How does an antibody grip a surface rich in small polar side chains, where each hydrogen bond it makes must replace one to water? The target here, a KTSC domain-containing protein, offers serines, asparagines and an aspartate on loops and a helix, beside a few aromatic rings on strands. All structures and changes in binding described here come from computation, not experiment.

Target sequence: MQRLPVSSSNIASIGYDAQSETLEVEFLDGSVYQYFNVPSGTYEGLMAASSHGSYLNSHVKGTYQYQKL

Starting antibody Fv: VH: EVKLLESGPGLVQPSQTLSLTCTVSGFSLTDYRMSWVRQPPGKGLEWIAAISSSGKTEYNSALKSRLSINRDTSKSQVFLKMNSLQTEDTAIYFCTRIEDYDMSFYWGPGTMVTVSS VL: DIQMTQSPPSLSASLGDKVTITCQASQDIHTDLAWYQQKPGKAPRQLIRYANELELGTPSRFSGSGSGRDFSFSISNVASEDIASYYCLQYLSGFTFGAGTKLEIK

This is the structural model for those sequences.
């Protein structure tokens, strides 16, 4: 999955595949997480957020099933 | 078992260069971001520098002109160098591993550095 | 660079009191703020992440609130084991600790 770099103190890059509804997040420590069944509106909100970390925490973590790669 | 252990000179003189080493075990430096935090005696915590899993560096801007962080991944060591030491650089220096997922620190026990003539 | 102004620098409380510590950021940091406890001679312990989310093992008498620039940390029903220094940490951009608050029990 292609990821776009972001400016964040803990997130390095974010990617989204609309066909599979999969959100992929790379953290600055190199860890990568995939979140499943994420609507495109949530991805769009995450990318537009002024704090990617806060948005991820409040709208994604704990809401969607995920795996650590 | 994850371990972090700082080592350094203990006592240094003003204007000299501080060299600190953090030796780690239980994980690979290519998988984690590492940092240094200091605490002057009786005072608060100050973040100093970090080095990413890929080797990219970040510095506290107030100290950046005097700092260098680097590592040797094959020896599992992270290094901090601070030039032009002054007495206000007297502090406990902690090596930390950053848990980027939840923005928390895994802390070493720290090593005391005293800058005194 | 983001500055964090923490107050008060020290507090004296009786057992059972409620105490409140504040941090103000020099710019909007949303909820990218943690609260730390440090007992003498120990490494700091994170109590709260993202301004108001208690870490596992943090007693419910601890709480955090705020967003943007103004943040509060409270201990209800202060106990003797709460004698420590407390620090906020912003992590929107780099890392900045507040100057700390020393809590004593009188």
């Amino acid at each position: 999955m292609q990821r776009l770099p972001v400016s964040s103190s803990n997130i390095a890059s974010i990617g989204y595949d609309a066909q599979s509804e999969t959100l992929e997040v790379e953290f600055l420590d190199g860890s990568v997480y995939q979140y499943f069944n994420v609507p495109s509106g949530t991805y769009e909100g995450l990318m537009a957020a002024s704090s990617h970390g806060s948005y991820l925490n409040s709208h994604v973590k704990g809401t969607y099933q995920y795996q650590k790669l | 078992e994850v371990k972090l252990l700082e080592s350094g000179p203990g006592l240094v003189q003003p204007s000299q260069t501080l060299s600190l080493t953090c030796t780690v075990s239980g994980f690979s430096l290519t998988d984690y971001r590492m940092s240094w935090v200091r605490q002057p005696p009786g005072k608060g915590l100050e973040w100093i520098a970090a080095i990413s899993s890929s080797g990219k560096t970040e510095y506290n801007s107030a100290l950046k002109s005097r700092l260098s962080i680097n590592r040797d991944t094959s020896k599992s060591q992270v290094f901090l160098k601070m030039n032009s030491l002054q007495t206000e650089d007297t502090a406990i220096y902690f090596c930390t591993r950053i848990e980027d997922y939840d923005m928390s620190f895994y802390w070493g026990p720290g090593t005391m550095v005293t800058v005194s003539s | 660079d983001i500055q964090m102004t923490q107050s008060p620098p020290s507090l004296s409380a009786s057992l059972g009191d409620k105490v409140t510590i504040t941090c103000q950021a020099s710019q909007d940091i949303h909820t990218d703020l943690a609260w730390y406890q440090q007992k003498p001679g120990k490494a700091p312990r994170q109590l709260i992440r993202y301004a108001n989310e208690l870490e596992l093992g943090t007693p419910s008498r601890f709480s955090g609130s705020g967003s943007g620039r103004d943040f509060s940390f409270s201990i209800s029903n202060v106990a003797s084991e709460d004698i420590a220094s407390y620090y906020c940490l912003q992590y929107l951009s780099g890392f900045t600790f507040g100057a700390g608050t020393k809590l004593e029990i009188k």

Antibody residues carry HC (heavy chain) or LC (light chain) and are numbered sequentially along each chain; unprefixed residues are the target's. Each variant is compared with the parent sequence, the best design up to that point.

What happens with HC S52D and HC Y101F?

Prediction: The variant is predicted to bind better and becomes the parent sequence. HC Phe101 keeps the tyrosine's packing against Phe27, Tyr33 and Lys61 and its backbone hydrogen bond to Lys61, and adds Tyr66. A ring without a hydroxyl may suit this aromatic patch. HC Asp52 grazes Leu28, where serine had no steady contact, so either replacement could contribute.

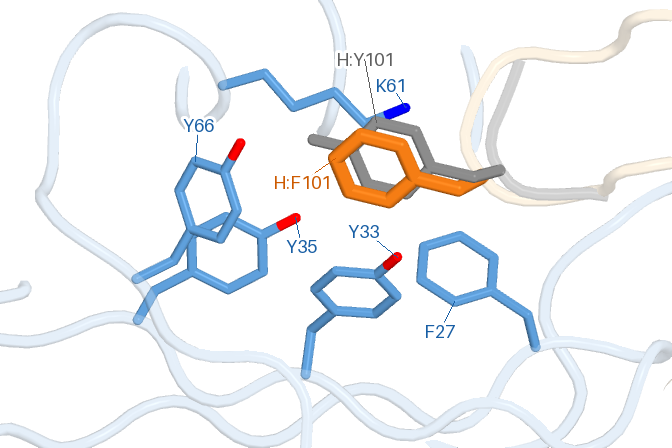
HC Y101F near Phe27, Tyr33, Lys61 and Tyr66, with the old side chain gray, the new one orange and target residues blue. Here and below, any dashes link polar atoms that lie close in one sampled model; the discussion ignores those that don't recur across predictions.

How do HC R33Q and LC T31I fare?

Prediction: Predicted affinity is far lower. In the parent, HC Arg33 hydrogen-bonds to the Ser9 backbone and lies against Leu28 and Asp29, while LC Thr31 bonds to Ser54. Isoleucine lacks threonine's hydroxyl, a possible cost, but the variant has no reliable pose to check.

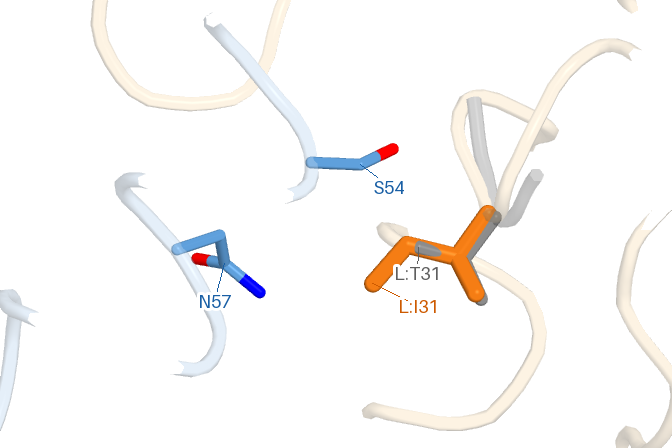
LC T31I, laid onto the parent's pose, beside Ser54 and Asn57.

What follows from HC D31F, HC D100N and LC G94L?

Prediction: This variant underperforms in silico. HC Asn100 removes a negative charge near Asp29 and bonds to Asn10 through its side chain, but loses the aspartate's packing on Leu28 and Asn10. HC Phe31 only brushes Asp29, as before, and LC Leu94 newly brushes Ser9. These contacts leave the cause unclear.

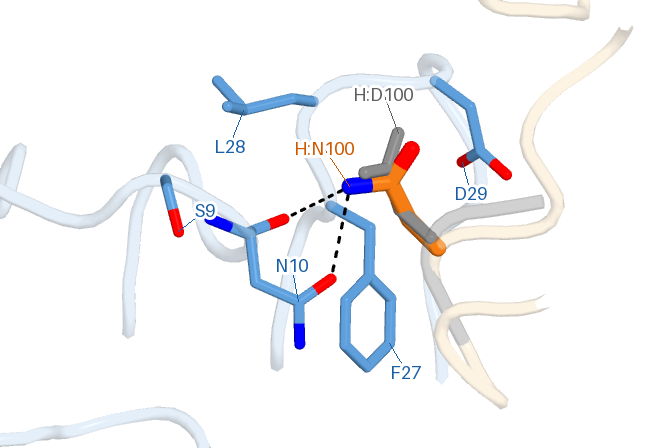
HC D100N among Asn10, Phe27, Leu28 and Asp29.

What about HC E99V, LC T31Q and LC E53M?

Prediction: The variant is predicted to bind worse. HC Glu99 hardly meets the target, but LC Thr31 and LC Glu53 hydrogen-bond to Ser54 and Asn57 on the helix. Disturbing those bonds may matter, although the new pose is too uncertain to tell.

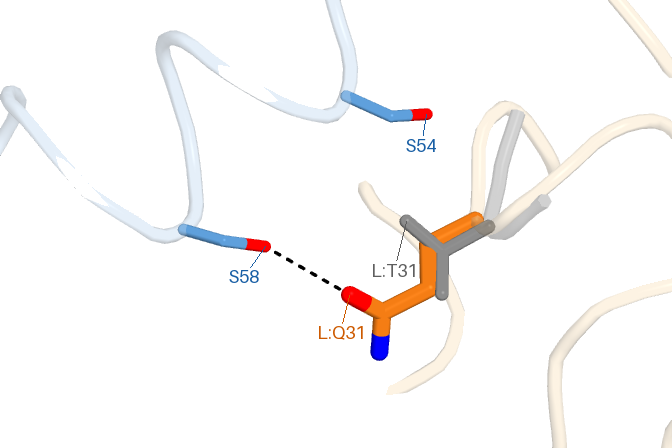
LC T31Q near Ser54 and Ser58.

How does the combination of HC D31F, HC Y32G and HC D100N do?

Prediction: It is predicted to bind far more tightly, and all three replacements are kept. HC Asn100 again trades a like charge near Asp29 for a side-chain bond to Asn10. HC Phe31 skims Asp29 and Gly30, and HC Gly32 retains the tyrosine's backbone bond to Asp29. The earlier variant with HC D31F and HC D100N differs only in having LC Leu94 and HC Tyr32, so the outcome turns on one or both of those positions. Glycine may let CDR-H1 settle more easily.

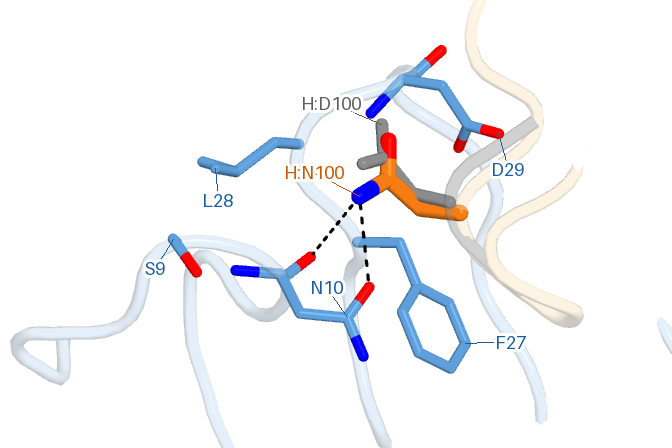
HC D100N with Ser9, Asn10, Phe27, Leu28 and Asp29.

What do HC D52E and LC D32P do?

Prediction: Predicted affinity falls sharply, and no dependable pose emerges. The parent's HC Asp52 rests on Leu28, and LC Asp32 hydrogen-bonds to Ser51 and Ser54. Proline cannot make those side-chain bonds and may distort CDR-L1, though the longer glutamate could also interfere.

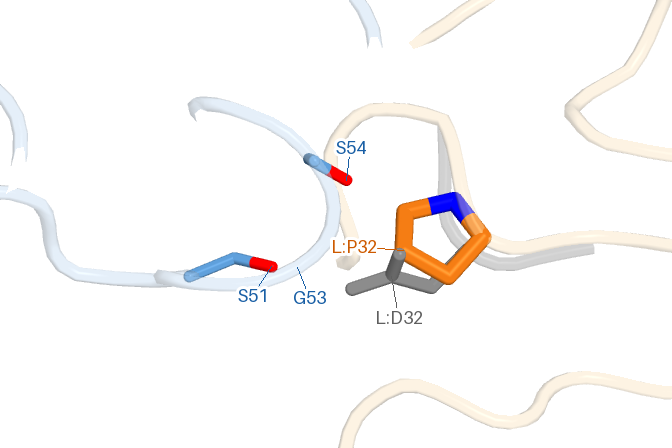
LC D32P, laid onto the parent's pose, near Ser51, Gly53 and Ser54.

What is the effect of HC I98N and LC Y91F?

Prediction: The variant is predicted to bind much worse. HC residue 98 still just grazes Asp29, and LC residue 91 keeps its backbone bond to Ser9. Target contacts do not explain the drop; these side chains may support the antibody's own loops.

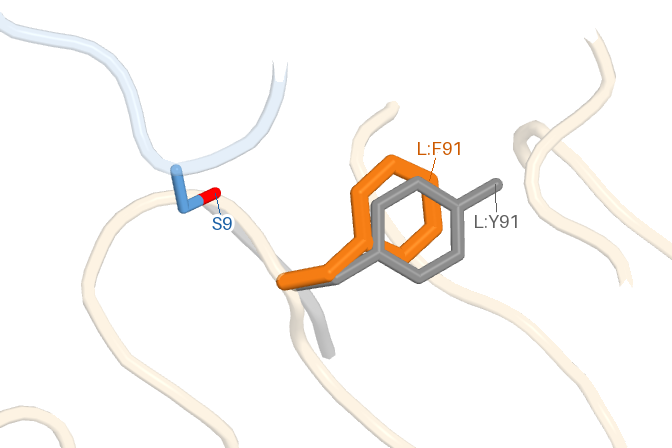
LC Y91F beside Ser9.

What if the parent receives HC D52S and HC F101Y?

Prediction: Predicted affinity is lower. HC Ser52 packs against Leu28 just as aspartate does, while HC Tyr101 loses Tyr66. HC Glu99 also comes near the like-charged Asp29. The result agrees with the first variant, whose replacements it undoes, but does not separate them.

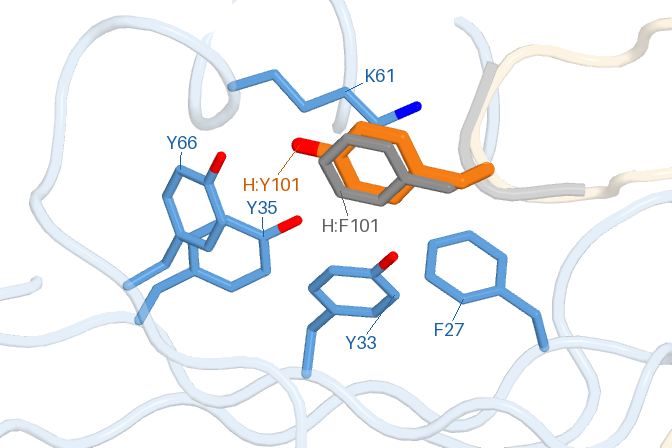
HC F101Y among Phe27, Tyr33, Lys61 and Tyr66.

How does HC F101Y fare alongside LC L92F?

Prediction: The pair is predicted to bind more weakly. LC Phe92 adds Ser50 to leucine's packing on Ser51, but HC Tyr101 again gives up Tyr66. HC Asn100 loses its bond to the Asp29 backbone, and HC Glu99 approaches Asp29. The extra light-chain packing apparently does not compensate.

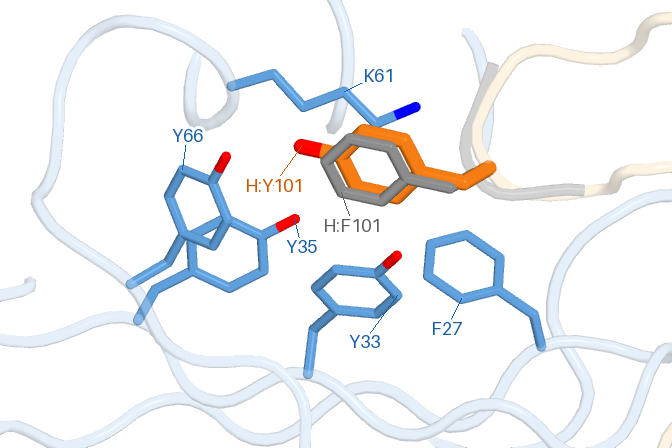
HC F101Y facing Phe27, Tyr33, Lys61 and Tyr66.

What comes of HC D52N and LC Y50E?

Prediction: This variant underperforms badly in silico. HC Asn52 preserves the Leu28 contact. LC Tyr50 bonds to Asn10 and packs on Asn57, whereas glutamate engages only Asn57, and LC Thr31 loses its bonds to Ser54. The tyrosine may help seat the light chain against the helix.

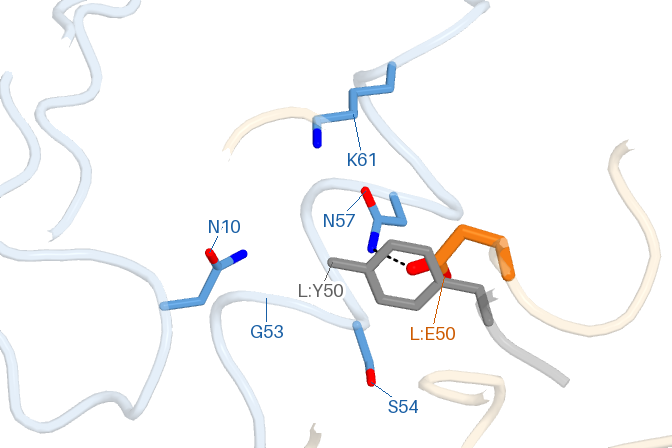
LC Y50E near Asn10, Ser54 and Asn57.

What happens with HC R33H and LC E55M?

Prediction: The variant outperforms the parent sequence in silico and takes its place. HC His33 keeps arginine's packing on Leu28 and Asp29 without the bond to Ser9, and HC Asn100 loses its bond to the Asn10 backbone. LC residue 55 has no steady target contact before or after. The contacts do not account for the gain, but the lost bonds seem dispensable here.

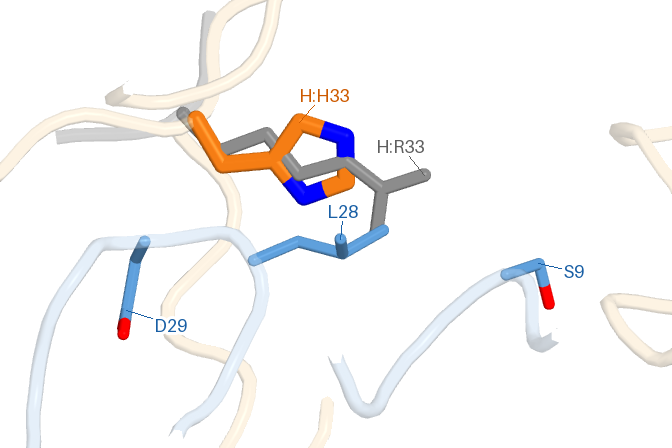
HC R33H near Ser9, Leu28 and Asp29.

How do HC E99R and HC F101Y compare with the parent?

Prediction: Together they are predicted to bind worse. A positive charge might be expected to suit Asp29, yet HC Arg99 only skims it, as glutamate does. HC Asn100 gains packing on Leu28, while HC Tyr101 once more loses Tyr66, a recurring and plausible cost.

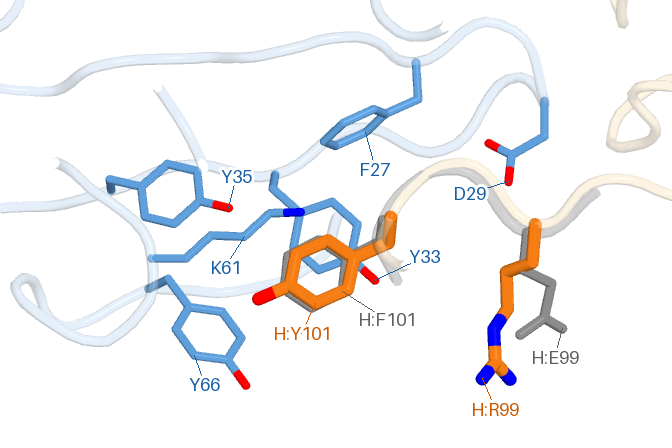
HC F101Y and HC E99R with Phe27, Asp29, Tyr33, Lys61 and Tyr66.

What about HC F101Q, LC H30S and LC Y50S?

Prediction: Predicted affinity is much lower. HC Gln101 misses Tyr66. LC Ser30 loses histidine's bond to Ser50 and its packing on Ser51. LC Ser50 bonds to Asn57 but gives up tyrosine's bond to Asn10 and its packing on Gly53 and Asn57. Each replacement removes a ring, and all may contribute.

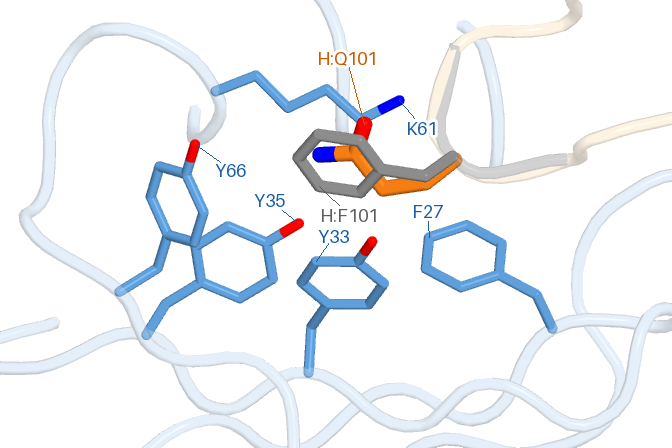
HC F101Q among Phe27, Tyr33, Lys61 and Tyr66.

What results from HC N100S and LC Y91H?

Prediction: The variant is predicted to bind more weakly. HC Ser100 stays against Phe27 and Asp29 but bonds to Asn10 through its backbone instead of its side chain, perhaps because serine is too short. LC His91 keeps the backbone bond to Ser9, though losing the tyrosine could matter too.

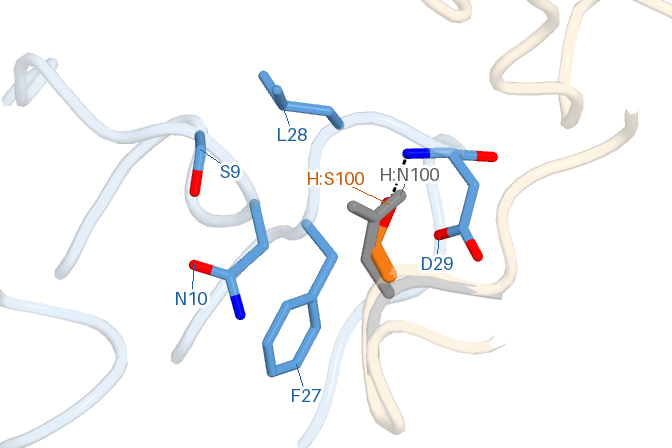
HC N100S near Asn10, Phe27 and Asp29.

How do HC I98T and LC Y50N fare?

Prediction: They are predicted to bind far worse. HC Thr98, like isoleucine, scarcely reaches Asp29. LC Asn50 bonds to Asn57 but loses tyrosine's packing and its Asn10 bond, and LC Glu53 lets go of Asn57. Smaller polar residues seem unable to span loop and helix, although HC I98T may share the blame.

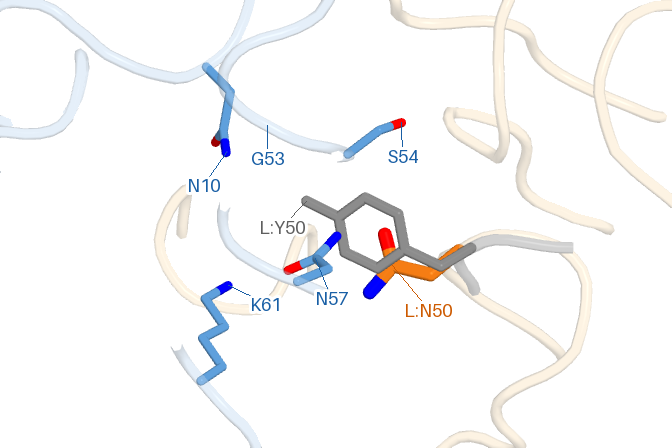
LC Y50N with Asn10, Gly53 and Asn57.

What do HC N100E and LC G94N do?

Prediction: Predicted affinity is lower. HC Glu100 packs against Asn10 without hydrogen-bonding to it and puts a negative charge beside Asp29, where repulsion is likely. LC Asn94, like glycine, only brushes Ser9.

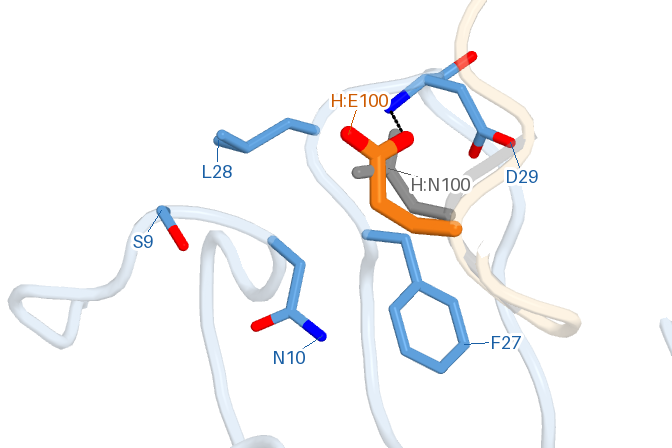
HC N100E near Asn10, Phe27 and Asp29.

What is the effect of HC N100H and LC Y91T?

Prediction: This variant is predicted to bind much more weakly. HC His100 keeps a bond to Asn10 and adds packing on Asn10 and Leu28, but loses asparagine's bond to the Asp29 backbone. LC Thr91 loses the backbone bond to Ser9. Either loss could contribute.

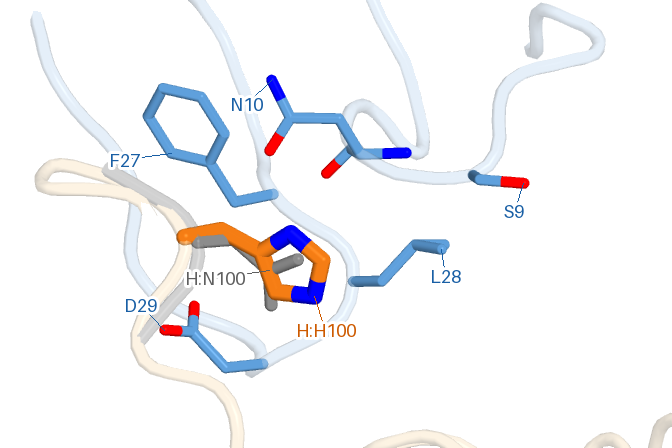
HC N100H among Asn10, Phe27, Leu28 and Asp29.

The best design carries HC D31F, Y32G, R33H, S52D, D100N and Y101F, plus LC E55M. It is predicted to bind far better than the starting antibody, with a confidently modelled interface.

Final sequence: VH: EVKLLESGPGLVQPSQTLSLTCTVSGFSLTFGHMSWVRQPPGKGLEWIAAIDSSGKTEYNSALKSRLSINRDTSKSQVFLKMNSLQTEDTAIYFCTRIENFDMSFYWGPGTMVTVSS VL: DIQMTQSPPSLSASLGDKVTITCQASQDIHTDLAWYQQKPGKAPRQLIRYANELMLGTPSRFSGSGSGRDFSFSISNVASEDIASYYCLQYLSGFTFGAGTKLEIK

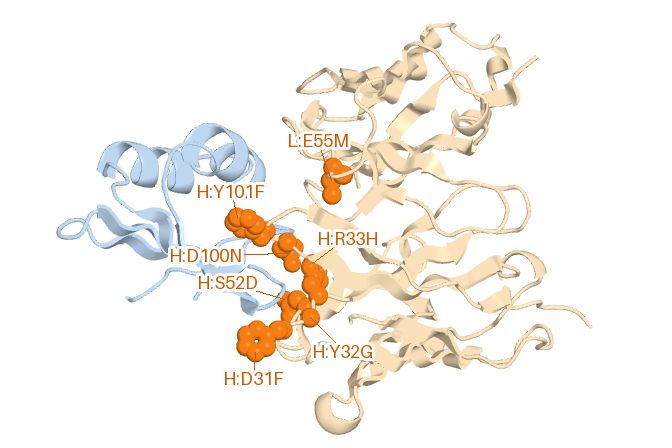
The final complex, with the target pale blue, the antibody pale orange and side chains that differ from the start as orange spheres.

What does this target want from a binder? Because the replacements come in groups, preferences at single positions are inferences. The predictions favor phenylalanine at HC 101, reaching across Phe27, Tyr33, Lys61 and Tyr66, and a neutral amide at HC 100, bonding to Asn10 and the Asp29 backbone. Around Leu28 to Gly30, they favor HC Phe31, HC Gly32, HC His33 and HC Asp52, with HC Ser53 bonding to the target's backbone.

Along the helix and the loop before it, the predictions favor hydrogen-bonding side chains at LC His30, LC Thr31, LC Asp32 and LC Glu53, with LC Tyr50 bridging Asn10 and Asn57. The backbones of LC Tyr91 and LC Leu92 hold Ser9.

They disfavor a negative charge at HC 100, tyrosine or glutamine at HC 101, smaller polar residues at LC 50, and removing the light chain's partners for Ser51 and Ser54. HC Ile98 and LC Tyr91 are also best left alone, since every variant that replaces either is predicted to bind worse.